# A Nanobody Against a Cyanobacterial Antitoxin: Reading an Interface One Mutation at a Time

## The target and its site

The target is an addiction module antitoxin from Cyanophyceae, and the chain used here may be only one domain of it. Antitoxins of this kind neutralize a partner toxin made by the same cell.

Target sequence: MVEIRFTEPFRKRIKKLAKRYRSIQKDIAPIIKQLQEGILIGEQITDIKATVFKVRAKNSDIPSGKSGGYRLIYQVISPTLILLLVIYAKSDQITISSTEIKRLIQETFNQ

The binder is a nanobody, a single antibody domain of 125 residues. Both chains are numbered sequentially as shown, not by an antibody scheme.

Starting binder sequence: QVQLVETGGGLVQAGGSLRLSCAASGRTISKYVIAWFRQAPGTEREFVALIFNSGLAMYADSVKGRFVISRDNDKNMAYLQMNSLKSEDTAIYYCGAGRPRGIGYRRIAKKIKYWGQGTQVTVSS

A model of the two together, with the target as the first chain:
Amino acid sequence: MVEIRFTEPFRKRIKKLAKRYRSIQKDIAPIIKQLQEGILIGEQITDIKATVFKVRAKNSDIPSGKSGGYRLIYQVISPTLILLLVIYAKSDQITISSTEIKRLIQETFNQ
Amino acid sequence: QVQLVETGGGLVQAGGSLRLSCAASGRTISKYVIAWFRQAPGTEREFVALIFNSGLAMYADSVKGRFVISRDNDKNMAYLQMNSLKSEDTAIYYCGAGRPRGIGYRRIAKKIKYWGQGTQVTVSS
């Protein structure tokens, strides 16, 4: 079983999203379960030296068939430890850069 | 195109060691996951180890503590150090390169784009 650790930036974002999207915990739960089982879902972001993945999650609080949902970024620290770095909703049209991801990695390292 | 060539296979007594090498050409492997798989007669190709471009390694349970995967991106090489070899390690060993995408990392073989020809490892008692 892989430990899934919620980082401070991730907790802050999910708290904010939960005020608008009441089903967010239910929508991300399948992703969390697969990660706990050691299944590294999503696509690797290869222009970052760390082992980082981006995965799409449905947002059941928006109309079906619309391009939306969430983007969840996570870092694999070891075979037994994964850090959730950030989540955002595509409906907010927030784009996250490799530079911002690198900054988040550095901030969590300094904990 | 990436070409992969494995070397270092052979006959070894149980308890012995071998080091497999995977030489890549055509393109640098610096952005690829490199993996080792093995296949014994009458079996499916089985995952052995992988190493991300970051250096993070993962192993099948059957080889943990005995095998060490490594890579040298500057030399375009990957390696599998095999220690404490057992007869059940007898197989053809394949080096593969790919970029994991999609669902289910446990299915990494489906995401390997480039394969070597394989090298035989035979462990005698």

The starting nanobody meets the target with two loops. From CDR2, F52 rests against target residues L40, T51 and F53, N53 hydrogen-bonds to Q44, S54 and L56 sit near A50, T51 and V76, and M58 covers P79. From CDR3, R101 forms a salt bridge with E43, G102 pairs backbone to backbone with G42, and Y105 lies on L40. The site is thus largely nonpolar, with polar groups and one acidic residue at its edges.

Structures and binding effects alike come from a prediction model; they are reasonable guesses, not measurements. Each variant below is compared with the template, meaning the best design so far, which at first is the starting nanobody.

## F52L

The mutation replaces a CDR2 phenylalanine with leucine. In the template, F52 packs against target residues L40, T51 and F53.

The F52L variant's grip on the target is predicted to be much looser than before. The model finds no reliable placement for L52, so its new contacts cannot be described. Leucine is also nonpolar, but it is smaller and lacks the aromatic ring, which may leave this patch poorly covered. The starting design remains the template.

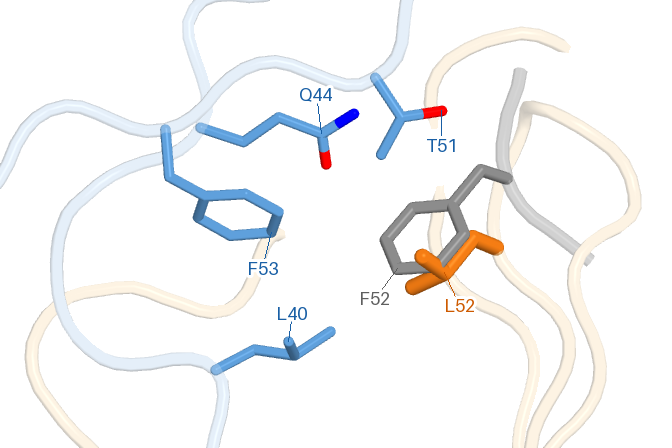
Close-up of F52L, with the old side chain in gray, the new one in orange, and target residues L40, Q44, T51 and F53 in blue. Each close-up shows one of several predicted models, with close polar atoms joined by dashes; the text follows the consensus of the predictions, so the two can differ.

## S54R

Here a small CDR2 serine becomes arginine. S54 sits against the target's A50 and hydrogen-bonds to T51.

Here is the call for S54R: binding is predicted to be sharply down. No trustworthy position emerges for R54. A long, charged side chain is probably hard to fit where a small one sat close to the target. The template does not change.

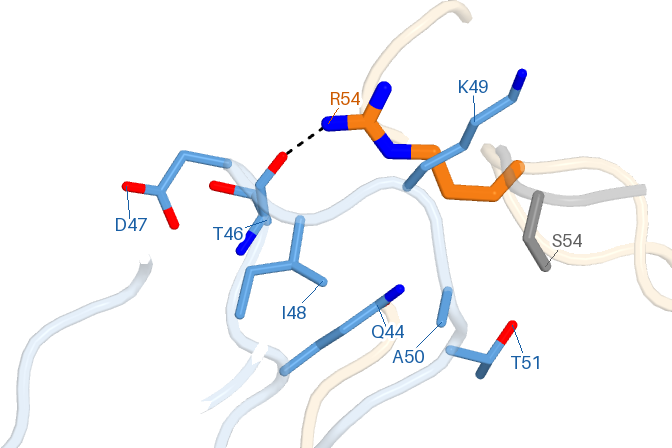
Close-up of S54R beside target residues Q44, T46, D47, I48, K49, A50 and T51.

## P100H and Y105L

Two CDR3 mutations are made together. P100 only grazes the target's G42, E43 and Q44, while Y105 packs on L40.

The complex formed by the target and the binder bearing P100H and Y105L is likely looser than with the template. The model is unsure where either new residue goes. Histidine is more polar than proline, and leucine gives up tyrosine's ring and hydroxyl, but the pair cannot be separated here, so neither mutation can be blamed. The starting design stays in place.

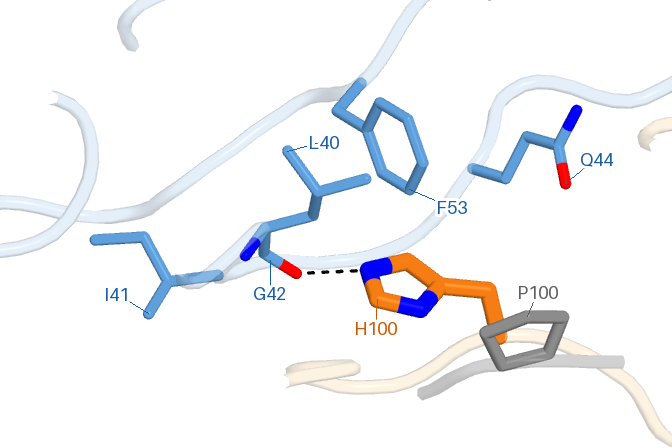
Close-up of P100H with target residues L40, I41, G42, Q44 and F53.

## F52R and N53L

This variant alters two neighbors in CDR2. F52 covers L40, T51 and F53 on the target, and N53 hydrogen-bonds to the target's Q44.

The grip of the variant with F52R and N53L is predicted to be much looser than before. Neither R52 nor L53 is placed with confidence. One mutation puts a charge in a largely nonpolar patch, and the other removes a side chain able to hydrogen-bond; either could contribute, and the pair does not show which matters more. The template is unchanged.

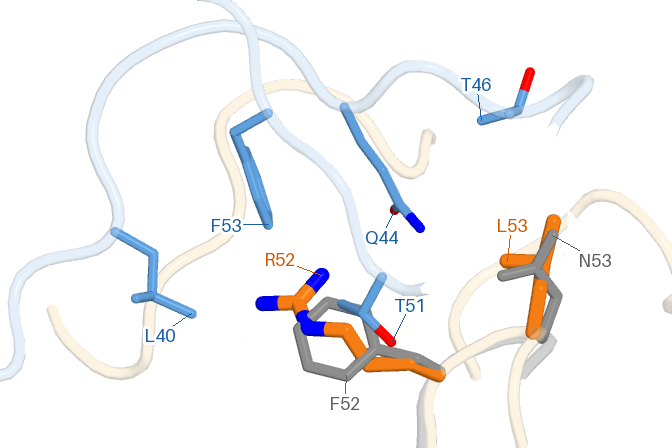
Close-up of F52R and N53L, laid onto the template's pose, with target residues L40, Q44, T46, T51 and F53.

## F52Y and M58I

Both mutations fall in CDR2. F52 has its contacts with L40, T51 and F53, and M58 lies against the target's P79.

Here is the call for F52Y with M58I: binding is predicted to be down. The modelled positions of Y52 and I58 are too uncertain to interpret. Tyrosine keeps the aromatic ring but adds a polar hydroxyl, while isoleucine stays nonpolar with a different shape. Which change does the harm is unresolved. The starting design is still the template.

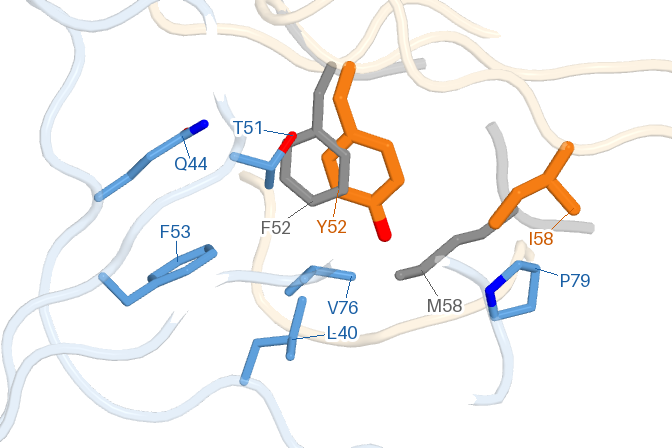
Close-up of F52Y and M58I near target residues L40, Q44, T51, F53, V76 and P79.

## L56V and R106I

One mutation is in CDR2, the other in CDR3. L56 packs on T51 and V76 of the target; R106 makes only marginal contact with the target's E37.

The complex formed by the target and the binder bearing L56V and R106I is likely looser than with the template. Contacts for V56 and I106 cannot be read from the model. Valine is smaller than leucine and may cover less of the nonpolar surface, though the loss of arginine's charge near E37 could also play a part. Neither mutation is carried forward.

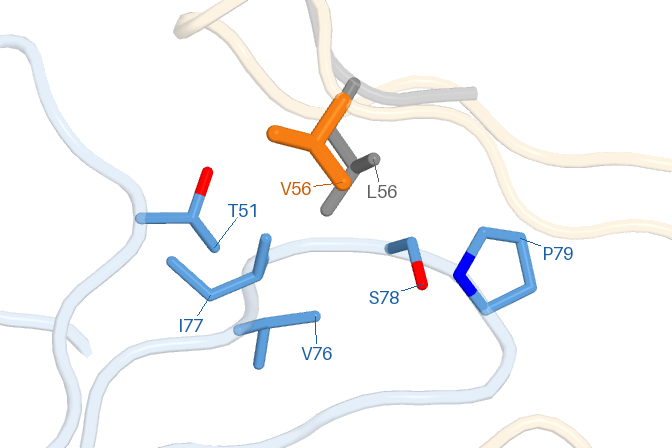
Close-up of L56V with target residues T51, V76, I77, S78 and P79.

## G102R

A CDR3 glycine becomes arginine. G102 contributes a backbone-to-backbone hydrogen bond with the target's G42.

The G102R variant's grip on the target is predicted to be looser than before. The model does not settle on a position for R102. Glycine has no side chain, so a plausible reason is that arginine's bulk disturbs the close backbone approach. The template keeps its glycine.

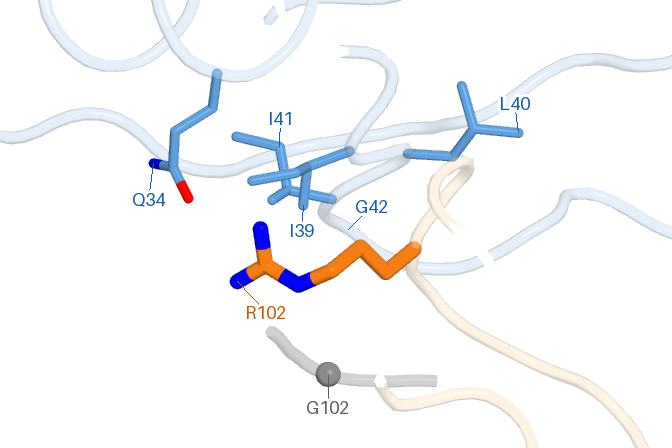
Close-up of G102R, laid onto the template's pose, with target residues Q34, I39, L40, I41 and G42.

## F52N, Y105L and R106N

Three mutations are combined. F52 packs on the target's L40, T51 and F53, Y105 on L40, and R106 merely brushes E37.

Here is the call for F52N, Y105L and R106N: binding is predicted to be sharply down. None of the three new residues has a dependable placement. Asparagine at position 52 swaps an aromatic, nonpolar side chain for a small polar one, a poor match for the patch, but the other two changes may add to the loss. The starting design holds.

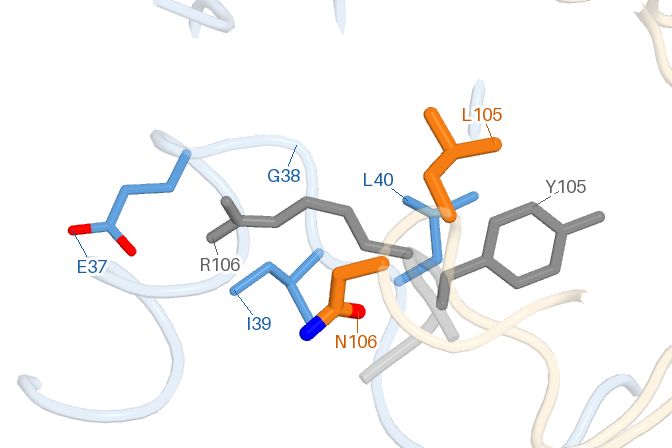
Close-up of Y105L and R106N, laid onto the template's pose, with target residues E37, G38, I39 and L40.

## F52D, R101Y and G102P

This variant also carries three mutations. F52 covers L40, T51 and F53; R101 packs on the target's E43 and forms a salt bridge with it; G102 pairs through its backbone with G42.

The complex formed by the target and the binder bearing F52D, R101Y and G102P is likely much looser than with the template. No firm contacts can be assigned to D52, Y101 or P102. The set puts a charge in the nonpolar patch, removes the positive partner of E43 and stiffens the backbone at 102. Their separate costs remain unknown, and the template stands.

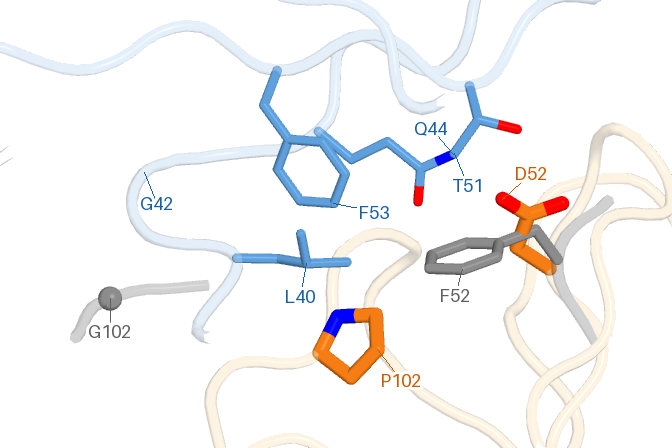
Close-up of F52D and G102P, laid onto the template's pose, with target residues L40, G42, Q44, T51 and F53.

## S54T

Serine at position 54 becomes threonine. In the template, S54 touches the target's A50 and hydrogen-bonds to T51.

The S54T variant's grip on the target is predicted to be tighter than before. T54 keeps the hydrogen bond to T51 and packs on K49, A50 and T51. Threonine retains serine's hydroxyl and adds a methyl group, which probably accounts for the wider contact. S54T enters the template.

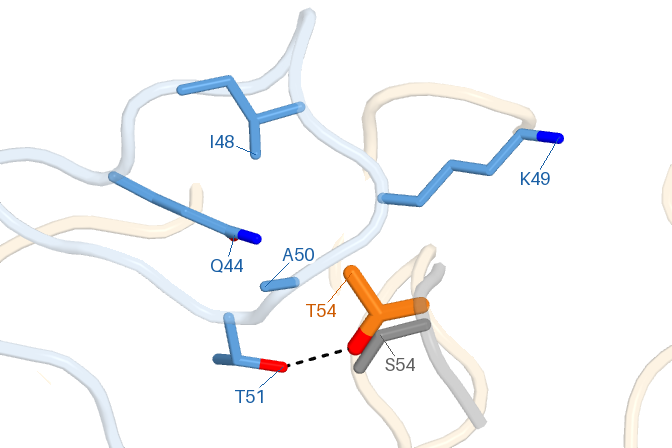
Close-up of S54T with target residues Q44, I48, K49, A50 and T51.

## M58F and Y105L

These mutations join CDR2 and CDR3. M58 packs on the target's P79. Y105, which touches L40 in the starting design, has no steady target contact in the current template.

Here is the call for M58F with Y105L: binding is predicted to be sharply up. F58 now packs on S78 and P79. L105 reaches G38, L40 and P79, and its backbone hydrogen-bonds with that of G38. Elsewhere, P100 gains packing on F53, while F52 no longer touches F53, and P100 and G102 give up backbone hydrogen bonds with Q44 and G42. Greater nonpolar contact may outweigh those losses, but the two mutations share the credit. Both join S54T in the template.

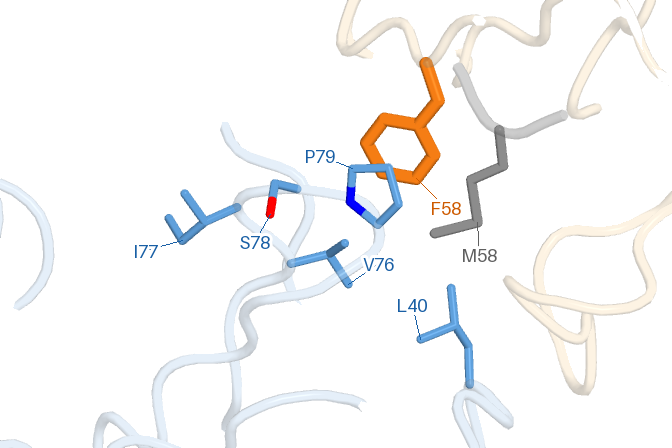
Close-up of M58F with target residues L40, V76, I77, S78 and P79.

## I103L

This CDR3 mutation exchanges one aliphatic side chain for another. I103 packs on the target's L40 and makes a backbone-to-backbone hydrogen bond with it.

The complex formed by the target and the binder bearing I103L is likely tighter than with the template. L103 shows the same packing and the same hydrogen bond, so the listed contacts do not explain the gain. The template now includes I103L.

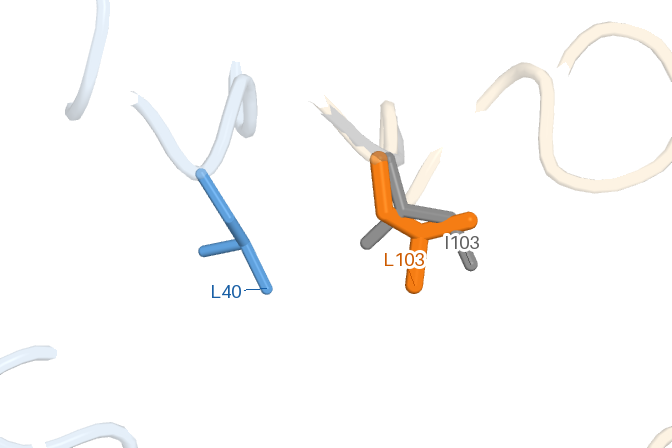
Close-up of I103L with target residue L40.

## F58T and R106M

Two mutations are paired again. In the current template, F58 packs on the target's V76, S78 and P79, and R106 lightly touches M1 and E37.

The grip of the variant with F58T and R106M is predicted to be much looser than before. T58 retains only the contact with P79, while M106 grazes the same two residues as R106 did. Threonine's small, more polar side chain probably covers the surface less well than phenylalanine, although R106M may also contribute. The template keeps F58 and R106.

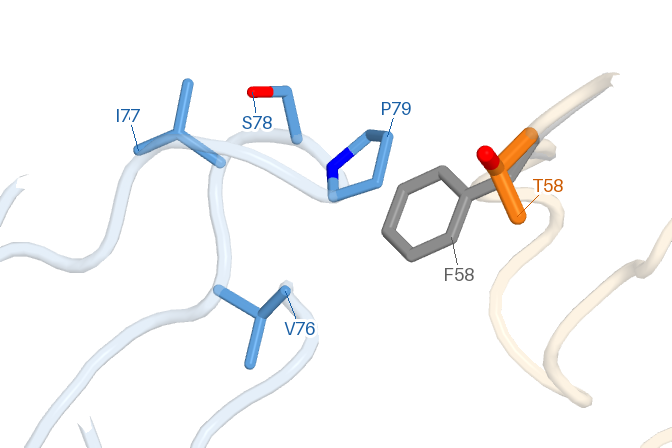
Close-up of F58T with target residues V76, I77, S78 and P79.

## I34M

This mutation lies in CDR1. I34 has no steady contact with the target.

Here is the call for I34M: binding is predicted to be flat. M34 makes no steady contact either, which fits the absence of a clear effect. The template keeps I34.

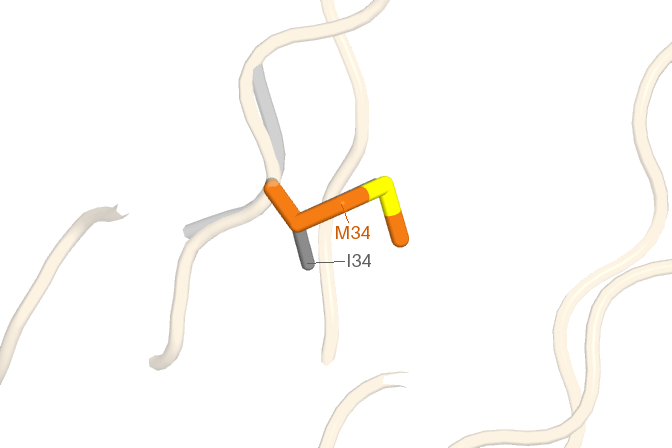
Close-up of I34M, where no target residue is near enough to be drawn.

## F52R

Position 52 is changed alone, now in the improved template. F52 packs on the target's L40 and T51.

The complex formed by the target and the binder bearing F52R is likely much looser than with the template. R52 has no reliable modelled position. Since N53 is untouched, this variant shows that the arginine is enough for a large predicted loss, plausibly because its charge suits the nonpolar patch badly. F52 stays.

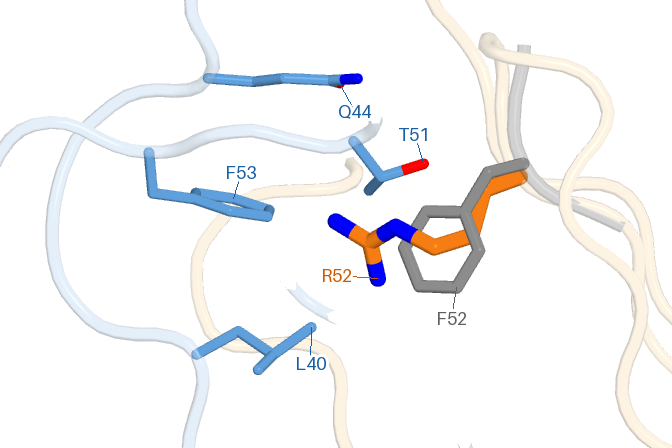
Close-up of F52R, laid onto the template's pose, with target residues L40, Q44, T51 and F53.

## G104N, L105I and I108P

Three CDR3 mutations arrive together. G104 skims the target's G38 and I39; L105 packs on G38, L40 and P79 and hydrogen-bonds through its backbone with G38; I108 has no steady target contact.

The grip of the variant with G104N, L105I and I108P is predicted to be tighter than before. N104 packs on I39. I105 keeps its earlier contacts and adds V2, and R106 now packs on V2 and G38. In exchange, F58 no longer touches V76, and L103 keeps its backbone hydrogen bond but not its packing on L40. P108 still lacks steady contact. Broader CDR3 contact is a reasonable explanation, but the credit cannot be divided. All three mutations enter the template.

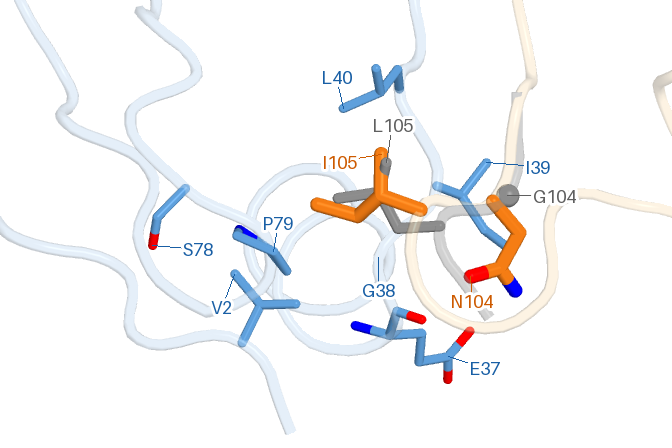
Close-up of L105I and G104N with target residues V2, E37, G38, I39, L40, S78 and P79.

## L56R

Leucine 56 in CDR2 becomes arginine. L56 packs on the target's T51, V76 and I77.

Here is the call for L56R: binding is predicted to be down. R56 makes only marginal contact with those same three residues, although F58 regains packing on V76. A charged side chain is likely a weaker match than leucine for this mostly nonpolar spot. The template keeps L56.

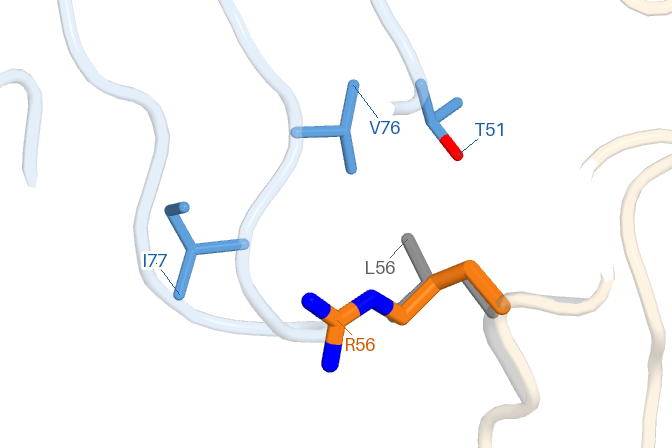
Close-up of L56R with target residues T51, V76 and I77.

## The final design

The best design carries S54T, M58F, I103L, G104N, Y105I and I108P relative to the start; position 105 passed through leucine on the way. Its predicted binding is far better than the starting design's, and the model is confident in the interface.

Final binder sequence: QVQLVETGGGLVQAGGSLRLSCAASGRTISKYVIAWFRQAPGTEREFVALIFNTGLAFYADSVKGRFVISRDNDKNMAYLQMNSLKSEDTAIYYCGAGRPRGLNIRRPAKKIKYWGQGTQVTVSS

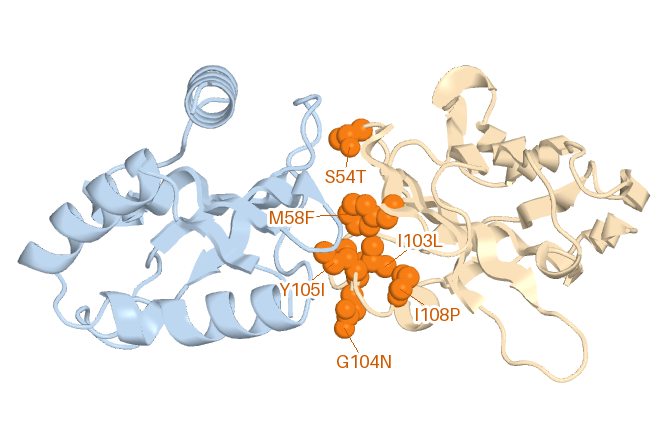
The whole final complex, with the target in pale blue, the binder in pale orange, and the side chains that differ from the start as orange spheres.

## What this target wants from a binder

The predictions favor a nonpolar CDR2 surface with a few well-placed polar groups. Position 52 is the clearest case: phenylalanine lies on L40 and T51, and leucine or arginine alone brings a large predicted loss. Tyrosine, asparagine and aspartate also appear only in weaker variants, though always with other mutations. Position 54 favors a small side chain with a hydroxyl, threonine over serine, for A50 and T51. Position 56 favors leucine against T51, V76 and I77. Phenylalanine at 58 looks useful over S78 and P79, but every test there involved a second mutation.

In CDR3, R101 offers a positive charge to E43, and glycine at 102 allows close backbone pairing, first with G42 and finally with L40. Leucine is favored at 103 for reasons the contacts do not reveal. An aliphatic residue at 105 can reach V2, G38, L40 and P79, yet Y105L also appears in two weaker combinations, so its value may depend on its surroundings. The benefits of N104 and P108 remain unseparated.

The main thing to avoid is arginine at 52, 54, 56 or 102: each was tried alone, and each is predicted to weaken binding. A positive charge appears to suit the acidic edge at E43, not the nonpolar center or the tight backbone contact.